# Editing a minibinder against a bacterial DUF4347 protein

The target was a bacterial DUF4347 domain-containing protein.

Target sequence: MSINRDLAHLLVLPEDQANASIVNGFLLHPQLRAKSIQVLPNAGGWKKVVEKFKKTHISKMQQNPLTQMVLLIDFDNRDDRLEHINNQIPDDLKDRVFILGVFNEPEKLKGCLRKNFEAIGEELAANCASNTDELWRHDLLRHNQDELKRMTTSVKPFLFIQNN

Starting minibinder sequence: MSDEEINALAKALIEKFFGDNPYSEENESEFWKVWADMFEGAKSKEDRRTLLRLLDQFIKEATKR

Co-folded model of the target and the binder:
Amino acid sequence: MSINRDLAHLLVLPEDQANASIVNGFLLHPQLRAKSIQVLPNAGGWKKVVEKFKKTHISKMQQNPLTQMVLLIDFDNRDDRLEHINNQIPDDLKDRVFILGVFNEPEKLKGCLRKNFEAIGEELAANCASNTDELWRHDLLRHNQDELKRMTTSVKPFLFIQNN
Amino acid sequence: MSDEEINALAKALIEKFFGDNPYSEENESEFWKVWADMFEGAKSKEDRRTLLRLLDQFIKEATKR
């Protein structure tokens, strides 16, 4: 049985192990469709995330319109980081690529919340599953609101099992 | 599963999918198929956590080569 690349699916490319650990916590949510998401090896830096996306994933995504992708990076307190990365996304992929991350870095968020990375990821997923955003409104995460809204429309329908 | 058991399984999976060869996207794809099936089939949160620990160790070992 293959990964469900013939159905809508999400690839996550994390910057580092801390970001990958948050995603692992997110993946623990019981309503998550496990075959709809794949976490890729972390790239080792935000510039390397962009480099790997451009070198490897742009062409693959252009060949498979069912692929959605998250670039999960630290914003390092830079207001211009999102626009800088967005400018490198081909226009035909902008609707299927999302840029998310902690405004500073995951270690600062962990310190503020006094939770490990896995627990943070679990809470973020619980918010998404219940259509709430309490943790997403944290000062270090609230800049993600526009991407979260886009993903609620484009990704959530296939990422979570609907309990109806 | 203990940390020793997870480390041993990760190394066995590396040997199975890569042998002495460097990390490759093609062999990575076959690993993801196996892992995704195991993860979806897991019946408890604790089993899924164990599989995520396995994934982390596999990636760690694969990227060191």
């Amino acid at each position: 049985m293959s990964i469900n690349r013939d159905l809508a699916h999400l690839l996550v490319l994390p910057e580092d192990q801390a970001n990958a650990s948050i995603v692992n916590g997110f993946l623990l949510h019981p309503q998550l469709r496990a075959k709809s998401i794949q976490v890729l090896p972390n790239a080792g830096g935000w510039k390397k995330v962009v480099e790997k996306f451009k070198k490897t994933h742009i062409s693959k995504m252009q060949q498979n319109p069912l692929t959605q992708m998250v670039l999960l990076i630290d914003f390092d307190n830079r207001d211009d980081r999102l626009e800088h990365i967005n400018n490198q996304i081909p226009d035909d992929l902008k609707d299927r690529v999302f840029i998310l991350g902690v405004f500073n870095e995951p270690e600062k968020l962990k310190g503020c919340l006094r939770k490990n990375f896995e627990a943070i990821g679990e809470e973020l997923a619980a918010n998404c599953a219940s259509n709430t955003d309490e943790l997403w409104r944290h000062d270090l995460l609230r800049h993600n609101q526009d991407e979260l809204k886009r993903m609620t429309t484009s990704v959530k329908p296939f990422l979570f099992i609907q309990n109806n | 599963m203990s940390d020793e058991e997870i480390n041993a399984l990760a190394k066995a999976l590396i040997e199975k999918f890569f042998g002495d060869n460097p990390y490759s996207e093609e062999n990575e794809s076959e690993f993801w198929k196996v892992w995704a099936d195991m993860f979806e089939g897991a019946k408890s949160k604790e089993d899924r956590r164990t599989l995520l620990r396995l994934l982390d160790q596999f990636i760690k070992e694969a990227t060191k080569r």

Every structure and binding outcome described here was computed, and none was measured in an experiment.

## Design 1: K45R

K45R, in the binder's third helix, was predicted to be harmless. Lys45 had formed a salt bridge with target Glu122, and arginine kept it while also reaching target Glu118 and Leu28. Meanwhile, binder Arg49 lost its contacts with Leu28 and Glu122, so the two arginines may simply have traded partners. The starting sequence remained the best design so far.

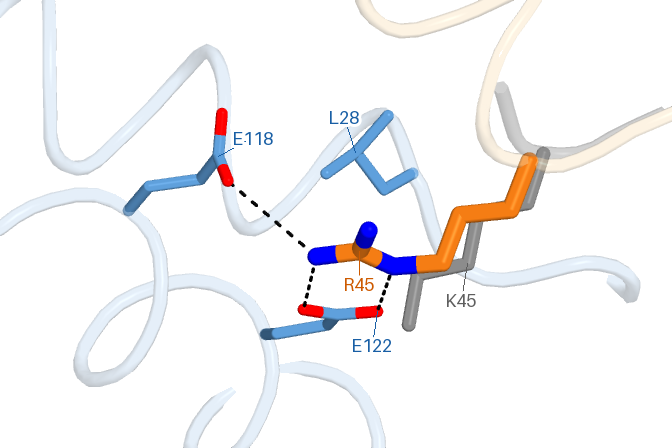
K45R beside target Leu28, Glu118 and Glu122, with the old side chain in gray, the new one in orange and target residues in blue. Each close-up shows one of several predicted models, with close polar atoms joined by dashes; a bond that most other predictions lack is treated as absent in the text.

## Design 2: R48E

Reversing a charge in the same helix with R48E was predicted to be harmful. Arg48 had only grazed target Leu28 and His29, yet with glutamate the binder could not be placed with confidence. Such light contacts did not explain the loss, and Arg48 stayed.

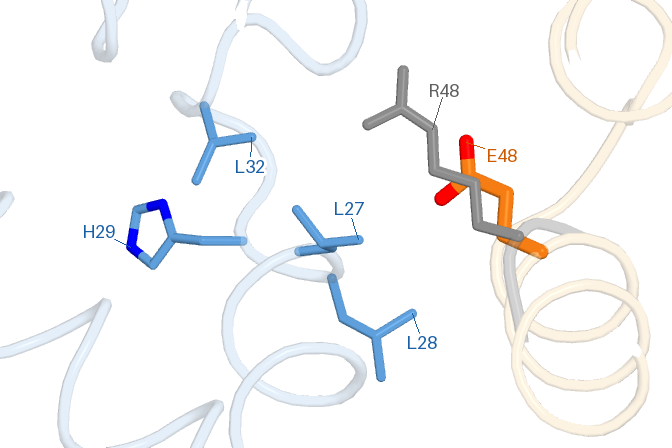
R48E with target Leu27, Leu28, His29 and Leu32.

## Design 3: D37S

In the second helix, D37S was predicted to be harmful and was dropped. Asp37 had made a salt bridge with target Lys35, and the serine design had no reliable binding pose. A short, neutral serine cannot replace that charge pairing, which probably helped to position the helix.

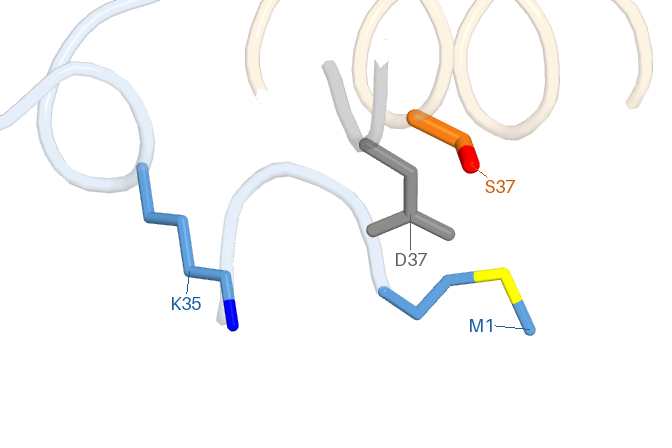
D37S with target Met1 and Lys35.

## Design 4: D56I

The prediction for D56I, in the third helix, was that it would be harmful. Asp56 had been hydrogen-bonded to target Asn24, and with isoleucine the docking became uncertain. A hydrocarbon side chain offers the asparagine amide no partner, a plausible reason for the loss. Asp56 was retained.

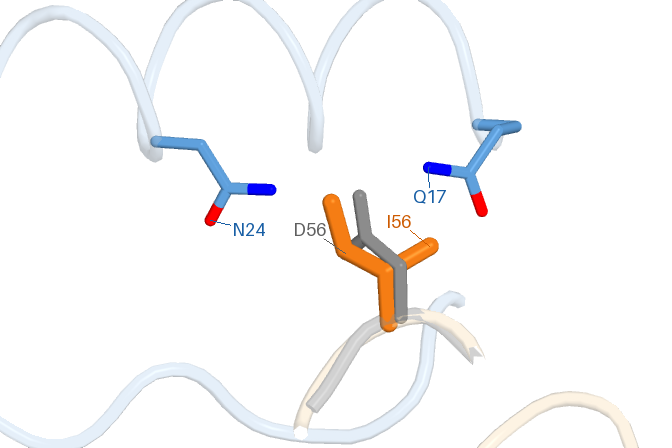
D56I, with the variant laid onto the earlier design's pose, near target Gln17 and Asn24.

## Design 5: W32Y

Exchanging one aromatic for another in the second helix, W32Y was predicted to be helpful. Trp32 had rested against target Gln38. Tyrosine kept that packing and added a hydrogen bond to the backbone of target Ile37, in the same strand.

Elsewhere, binder Glu40 gained hydrogen bonds to the backbone of target Ala34 and Lys35, and binder Glu25 paired with target Lys52, while binder Arg49 lost its salt bridge to target Glu122. The smaller ring may have let the whole helix settle better. The edit was carried forward.

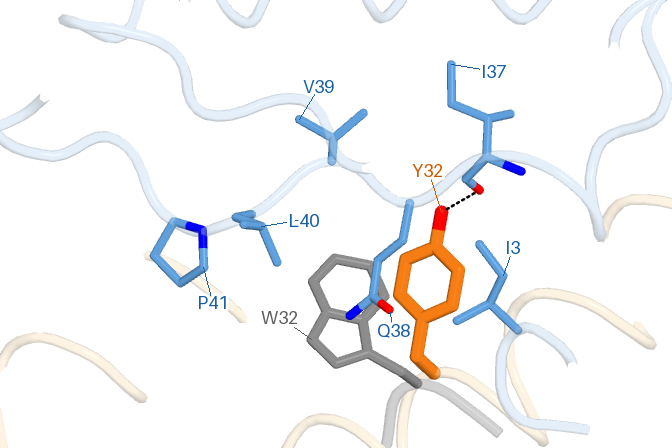
W32Y with target Ile3 and the stretch from Ile37 to Pro41.

## Design 6: R49Q

Added to W32Y, the third-helix edit R49Q was predicted to be helpful. Arg49 had lain against target Leu28 and Glu118, forming a salt bridge with the latter. Glutamine preserved the packing and made a hydrogen bond to Glu118 instead. A positive charge thus seemed unnecessary here, although the contacts did not show why the amide did better. The best design so far now carried W32Y and R49Q.

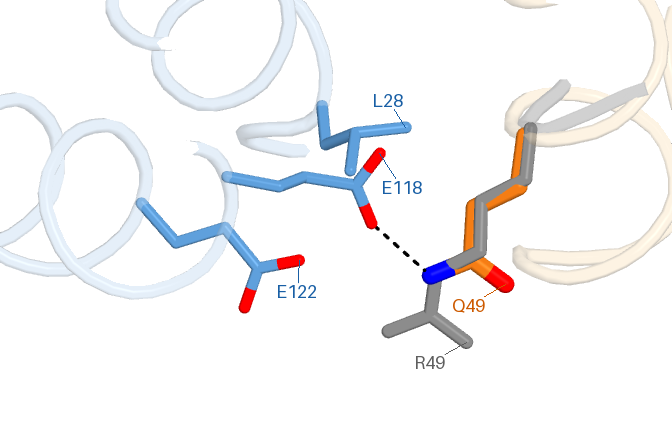
R49Q with target Leu28, Glu118 and Glu122.

## Design 7: E25R

E25R, in the second helix, was predicted to be very harmful. Glu25 had formed a salt bridge with target Lys60. Arginine still touched that lysine, but brought its positive charge close to both Lys60 and target Arg5. Repulsion from this basic patch was the likely cost, and the edit was discarded.

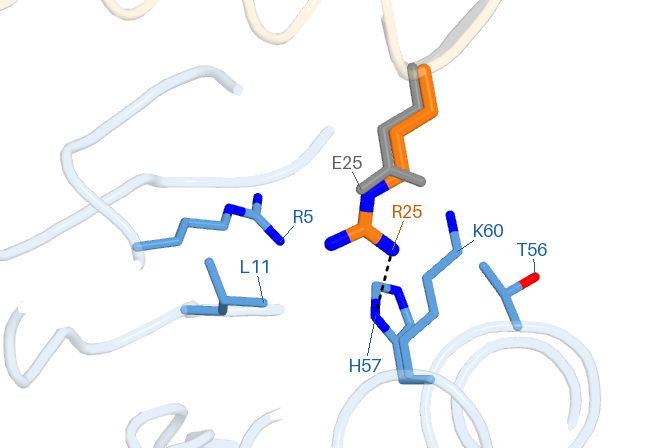
E25R among target Arg5, Leu11, Thr56, His57 and Lys60.

## Design 8: E28S

One turn along the helix, E28S was predicted to be harmless. Glu28 had leaned on target Pro41, whereas serine only brushed target Gln38. Binder Glu25 picked up contacts with target Leu40 and His57, and binder Tyr32 moved its hydrogen bond from the backbone of target Ile37 to that of Val39. These adjustments may have offset the lost packing, but with no clear gain the edit was not kept.

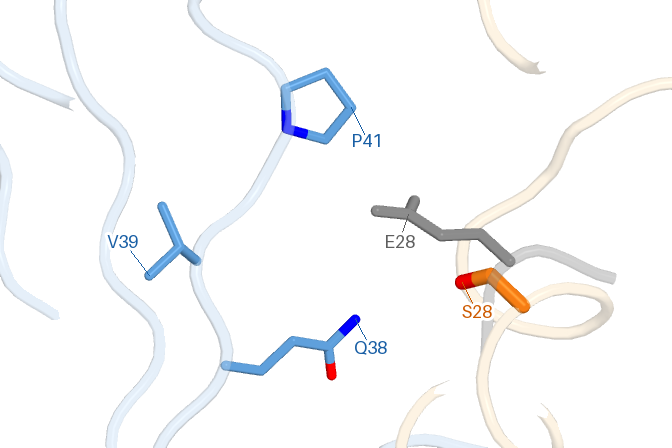
E28S with target Gln38, Val39 and Pro41.

## Design 9: Y32L

Replacing the ring at binder position 32 through Y32L was predicted to be severely harmful. Tyr32 had packed against target Gln38 and bonded to the Ile37 backbone, and the leucine design found no dependable pose. Since tryptophan had also supported a bound pose, the strand appeared to need a broad, flat ring that a branched aliphatic side chain could not imitate. Tyr32 stayed.

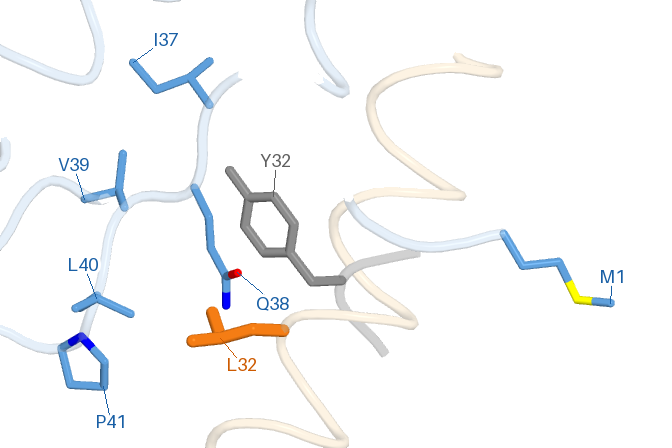
Y32L with target Met1 and residues Ile37 through Pro41.

## Design 10: K45I

K45I was predicted to be strongly harmful and was set aside. The salt bridge from binder Lys45 to target Glu122 disappeared, and isoleucine made no lasting contact in its place. Taken with the tolerated arginine, this suggested that the position needed a long, positive side chain to reach the acidic face of the target helix.

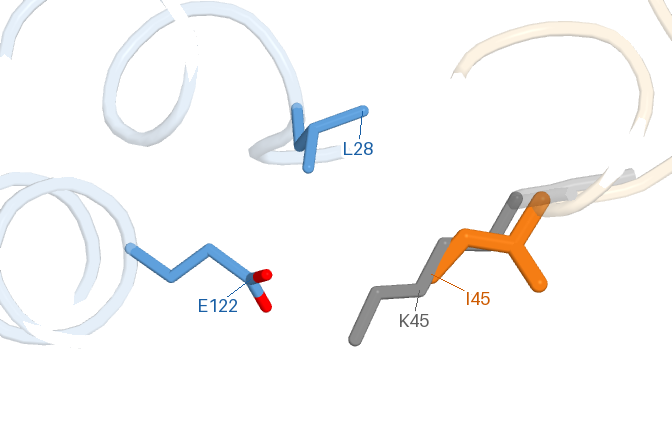
K45I with target Leu28 and Glu122.

## Design 11: D56H

At binder position 56, D56H was predicted to be very harmful. In the best design so far, Asp56 made hydrogen bonds to target Gln17 and Asn24, while histidine left the complex without a trustworthy arrangement. Histidine can form hydrogen bonds, so polarity alone seemed insufficient. Both this loss and the isoleucine one fitted a need for a compact carboxylate near the target's amides, and aspartate remained.

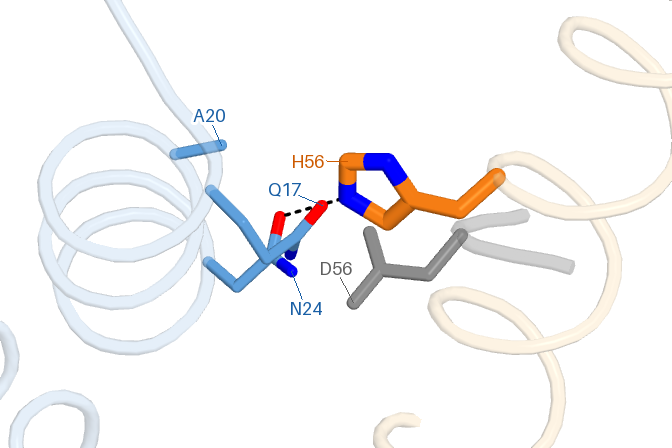
D56H with target Gln17, Ala20 and Asn24.

## Design 12: K45E

The charge reversal K45E was predicted to be highly harmful. Where Lys45 had paired with target Glu122, the binder now offered another acid, and it could no longer be docked convincingly. Lost attraction, perhaps compounded by repulsion, would agree with the arginine and isoleucine results. Lysine was kept.

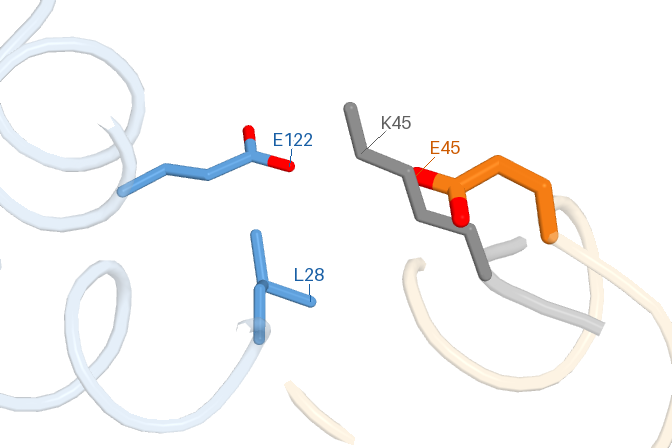
K45E with target Leu28 and Glu122.

## Design 13: E28Y

E28Y, in the second helix, was predicted to be very helpful. Glu28 had packed only against target Pro41. Tyrosine lay along target Val39, Leu40 and Pro41 and made a hydrogen bond to the Val39 backbone. Its ring probably covered the end of the strand and the following loop as neither glutamate nor serine could.

Its neighbors adjusted too. Binder Ser29 gained a hydrogen bond to target Gln38, and binder Tyr32 gained one to the Val39 backbone. Binder Glu25 came to rest on target Thr56 and lost its bridge to Lys60, while binder Glu40 gave up its bonds to the backbone of target Ala34 and Lys35. E28Y joined W32Y and R49Q in the best design so far.

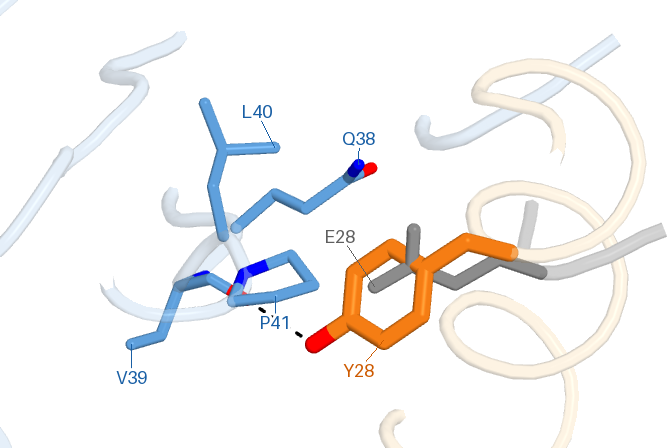
E28Y with target Gln38, Val39, Leu40 and Pro41.

## Design 14: L55F

Enlarging a third-helix side chain with L55F was predicted to be harmful. Leu55 had scarcely reached target Asn24. Phenylalanine packed against target Val39, and binder Tyr28 gained contact with target Gln38, but binder Glu30 and Thr63 came away from target Met1 and Pro41, respectively. The bulkier ring may have disturbed the fit at the edges of the interface. The edit was not adopted.

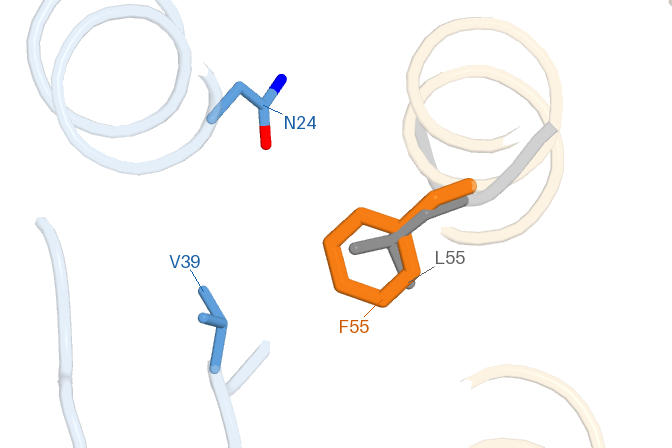
L55F with target Asn24 and Val39.

## Design 15: Y32F

Y32F, which removed just a hydroxyl, was predicted to be harmless. Phenylalanine kept the packing against target Gln38 and Val39 but lost the hydrogen bonds to the Ile37 and Val39 backbone. Binder Tyr28 gained contact with Gln38, and binder Glu40 recovered its backbone bonds to target Ala34 and Lys35.

Set beside tryptophan and leucine, this suggested that a single aromatic ring mattered more than the hydroxyl, though the gains elsewhere may have hidden a cost. Tyr32 was retained.

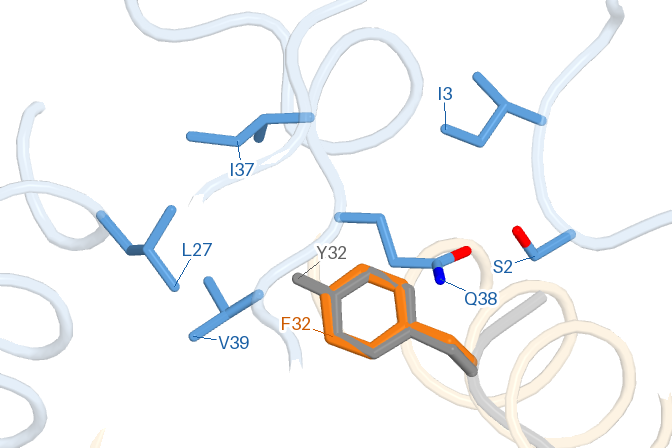
Y32F with target Ser2, Ile3, Leu27, Ile37, Gln38 and Val39.

## Design 16: E25A

Trimming binder position 25 with E25A was predicted to be harmless. Glu25 had been bridging to target Lys52 and resting on Thr56, whereas alanine made only glancing contact with target Lys60. The salt bridge appeared dispensable in this background, which supported the reading that arginine had hurt mainly by adding positive charge. The best design so far was unchanged.

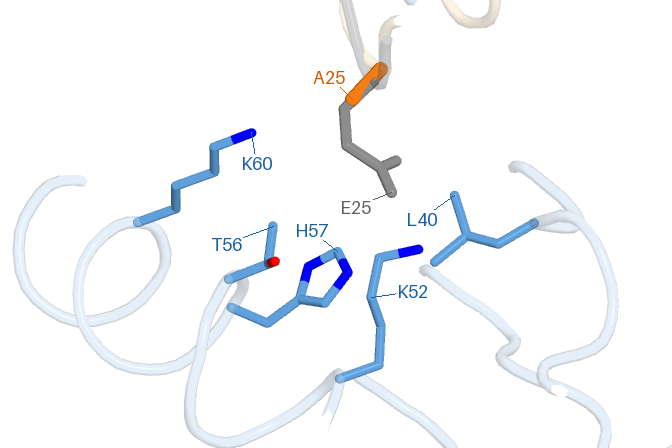
E25A with target Leu40, Lys52, Thr56, His57 and Lys60.

## Design 17: I59G

In the third helix, I59G was predicted to be harmless. Ile59 had packed against target Pro41, which glycine hardly reached, and binder Ser29 and Glu30 lost their contacts with target Ser2 and Met1. The contacts did not explain this tolerance, although binder Tyr28 may already have covered the proline well enough. The edit was not carried forward.

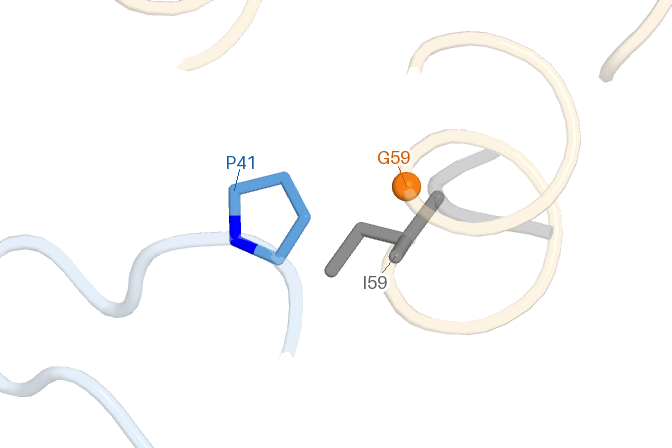
I59G with target Pro41.

## Design 18: S29Y

S29Y, in the second helix, was predicted to be harmless. Ser29 had touched target Ser2 and made a hydrogen bond to Gln38. Tyrosine instead bonded to the backbone of target Ile3 and lay against Arg5, while binder Glu30 lost contact with target Met1. This looked like an even exchange, and serine stayed.

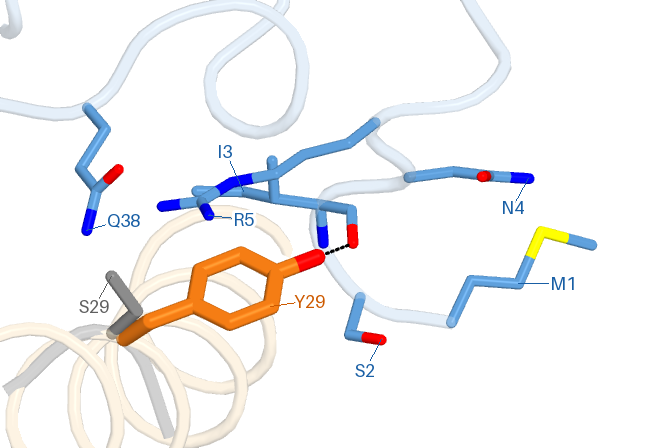
S29Y with target Met1 through Arg5 and Gln38.

## The best design overall: E28Y, W32Y and R49Q

Design 13, carrying E28Y, W32Y and R49Q, was the best overall. It was predicted to bind far better than the start, and its interface was modelled with confidence.

Its sequence: MSDEEINALAKALIEKFFGDNPYSEENYSEFYKVWADMFEGAKSKEDRQTLLRLLDQFIKEATKR

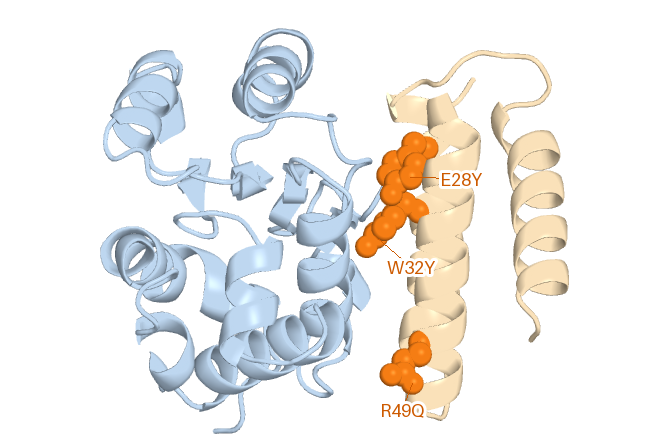
The whole final complex, with the target in pale blue, the binder in pale orange and the side chains that differ from the start as orange spheres.

## What the predictions favored

The predictions favored aromatic rings at binder positions 28 and 32, laid against the target from Ile37 to Pro41. Tyrosine was the best of the residues tried at 28. At 32, tyrosine and phenylalanine did about equally well, tryptophan less well and leucine poorly.

Around these rings, they favored lysine or arginine at binder position 45 for target Glu122, aspartate at 37 for target Lys35, and aspartate at 56 for target Gln17 and Asn24. Glutamine was preferred to arginine at 49, facing target Glu118. Binder Phe39 and Leu52 covered the patch around target Leu28, but neither was varied.

The changes to avoid in the binder were a positive charge at 25, loss of the positive charge at 45, glutamate at 48, phenylalanine at 55, and giving up the aspartates at 37 and 56. There was more room at 29 and 59, and for alanine at 25, where contacts could be exchanged or lost with little change in predicted binding.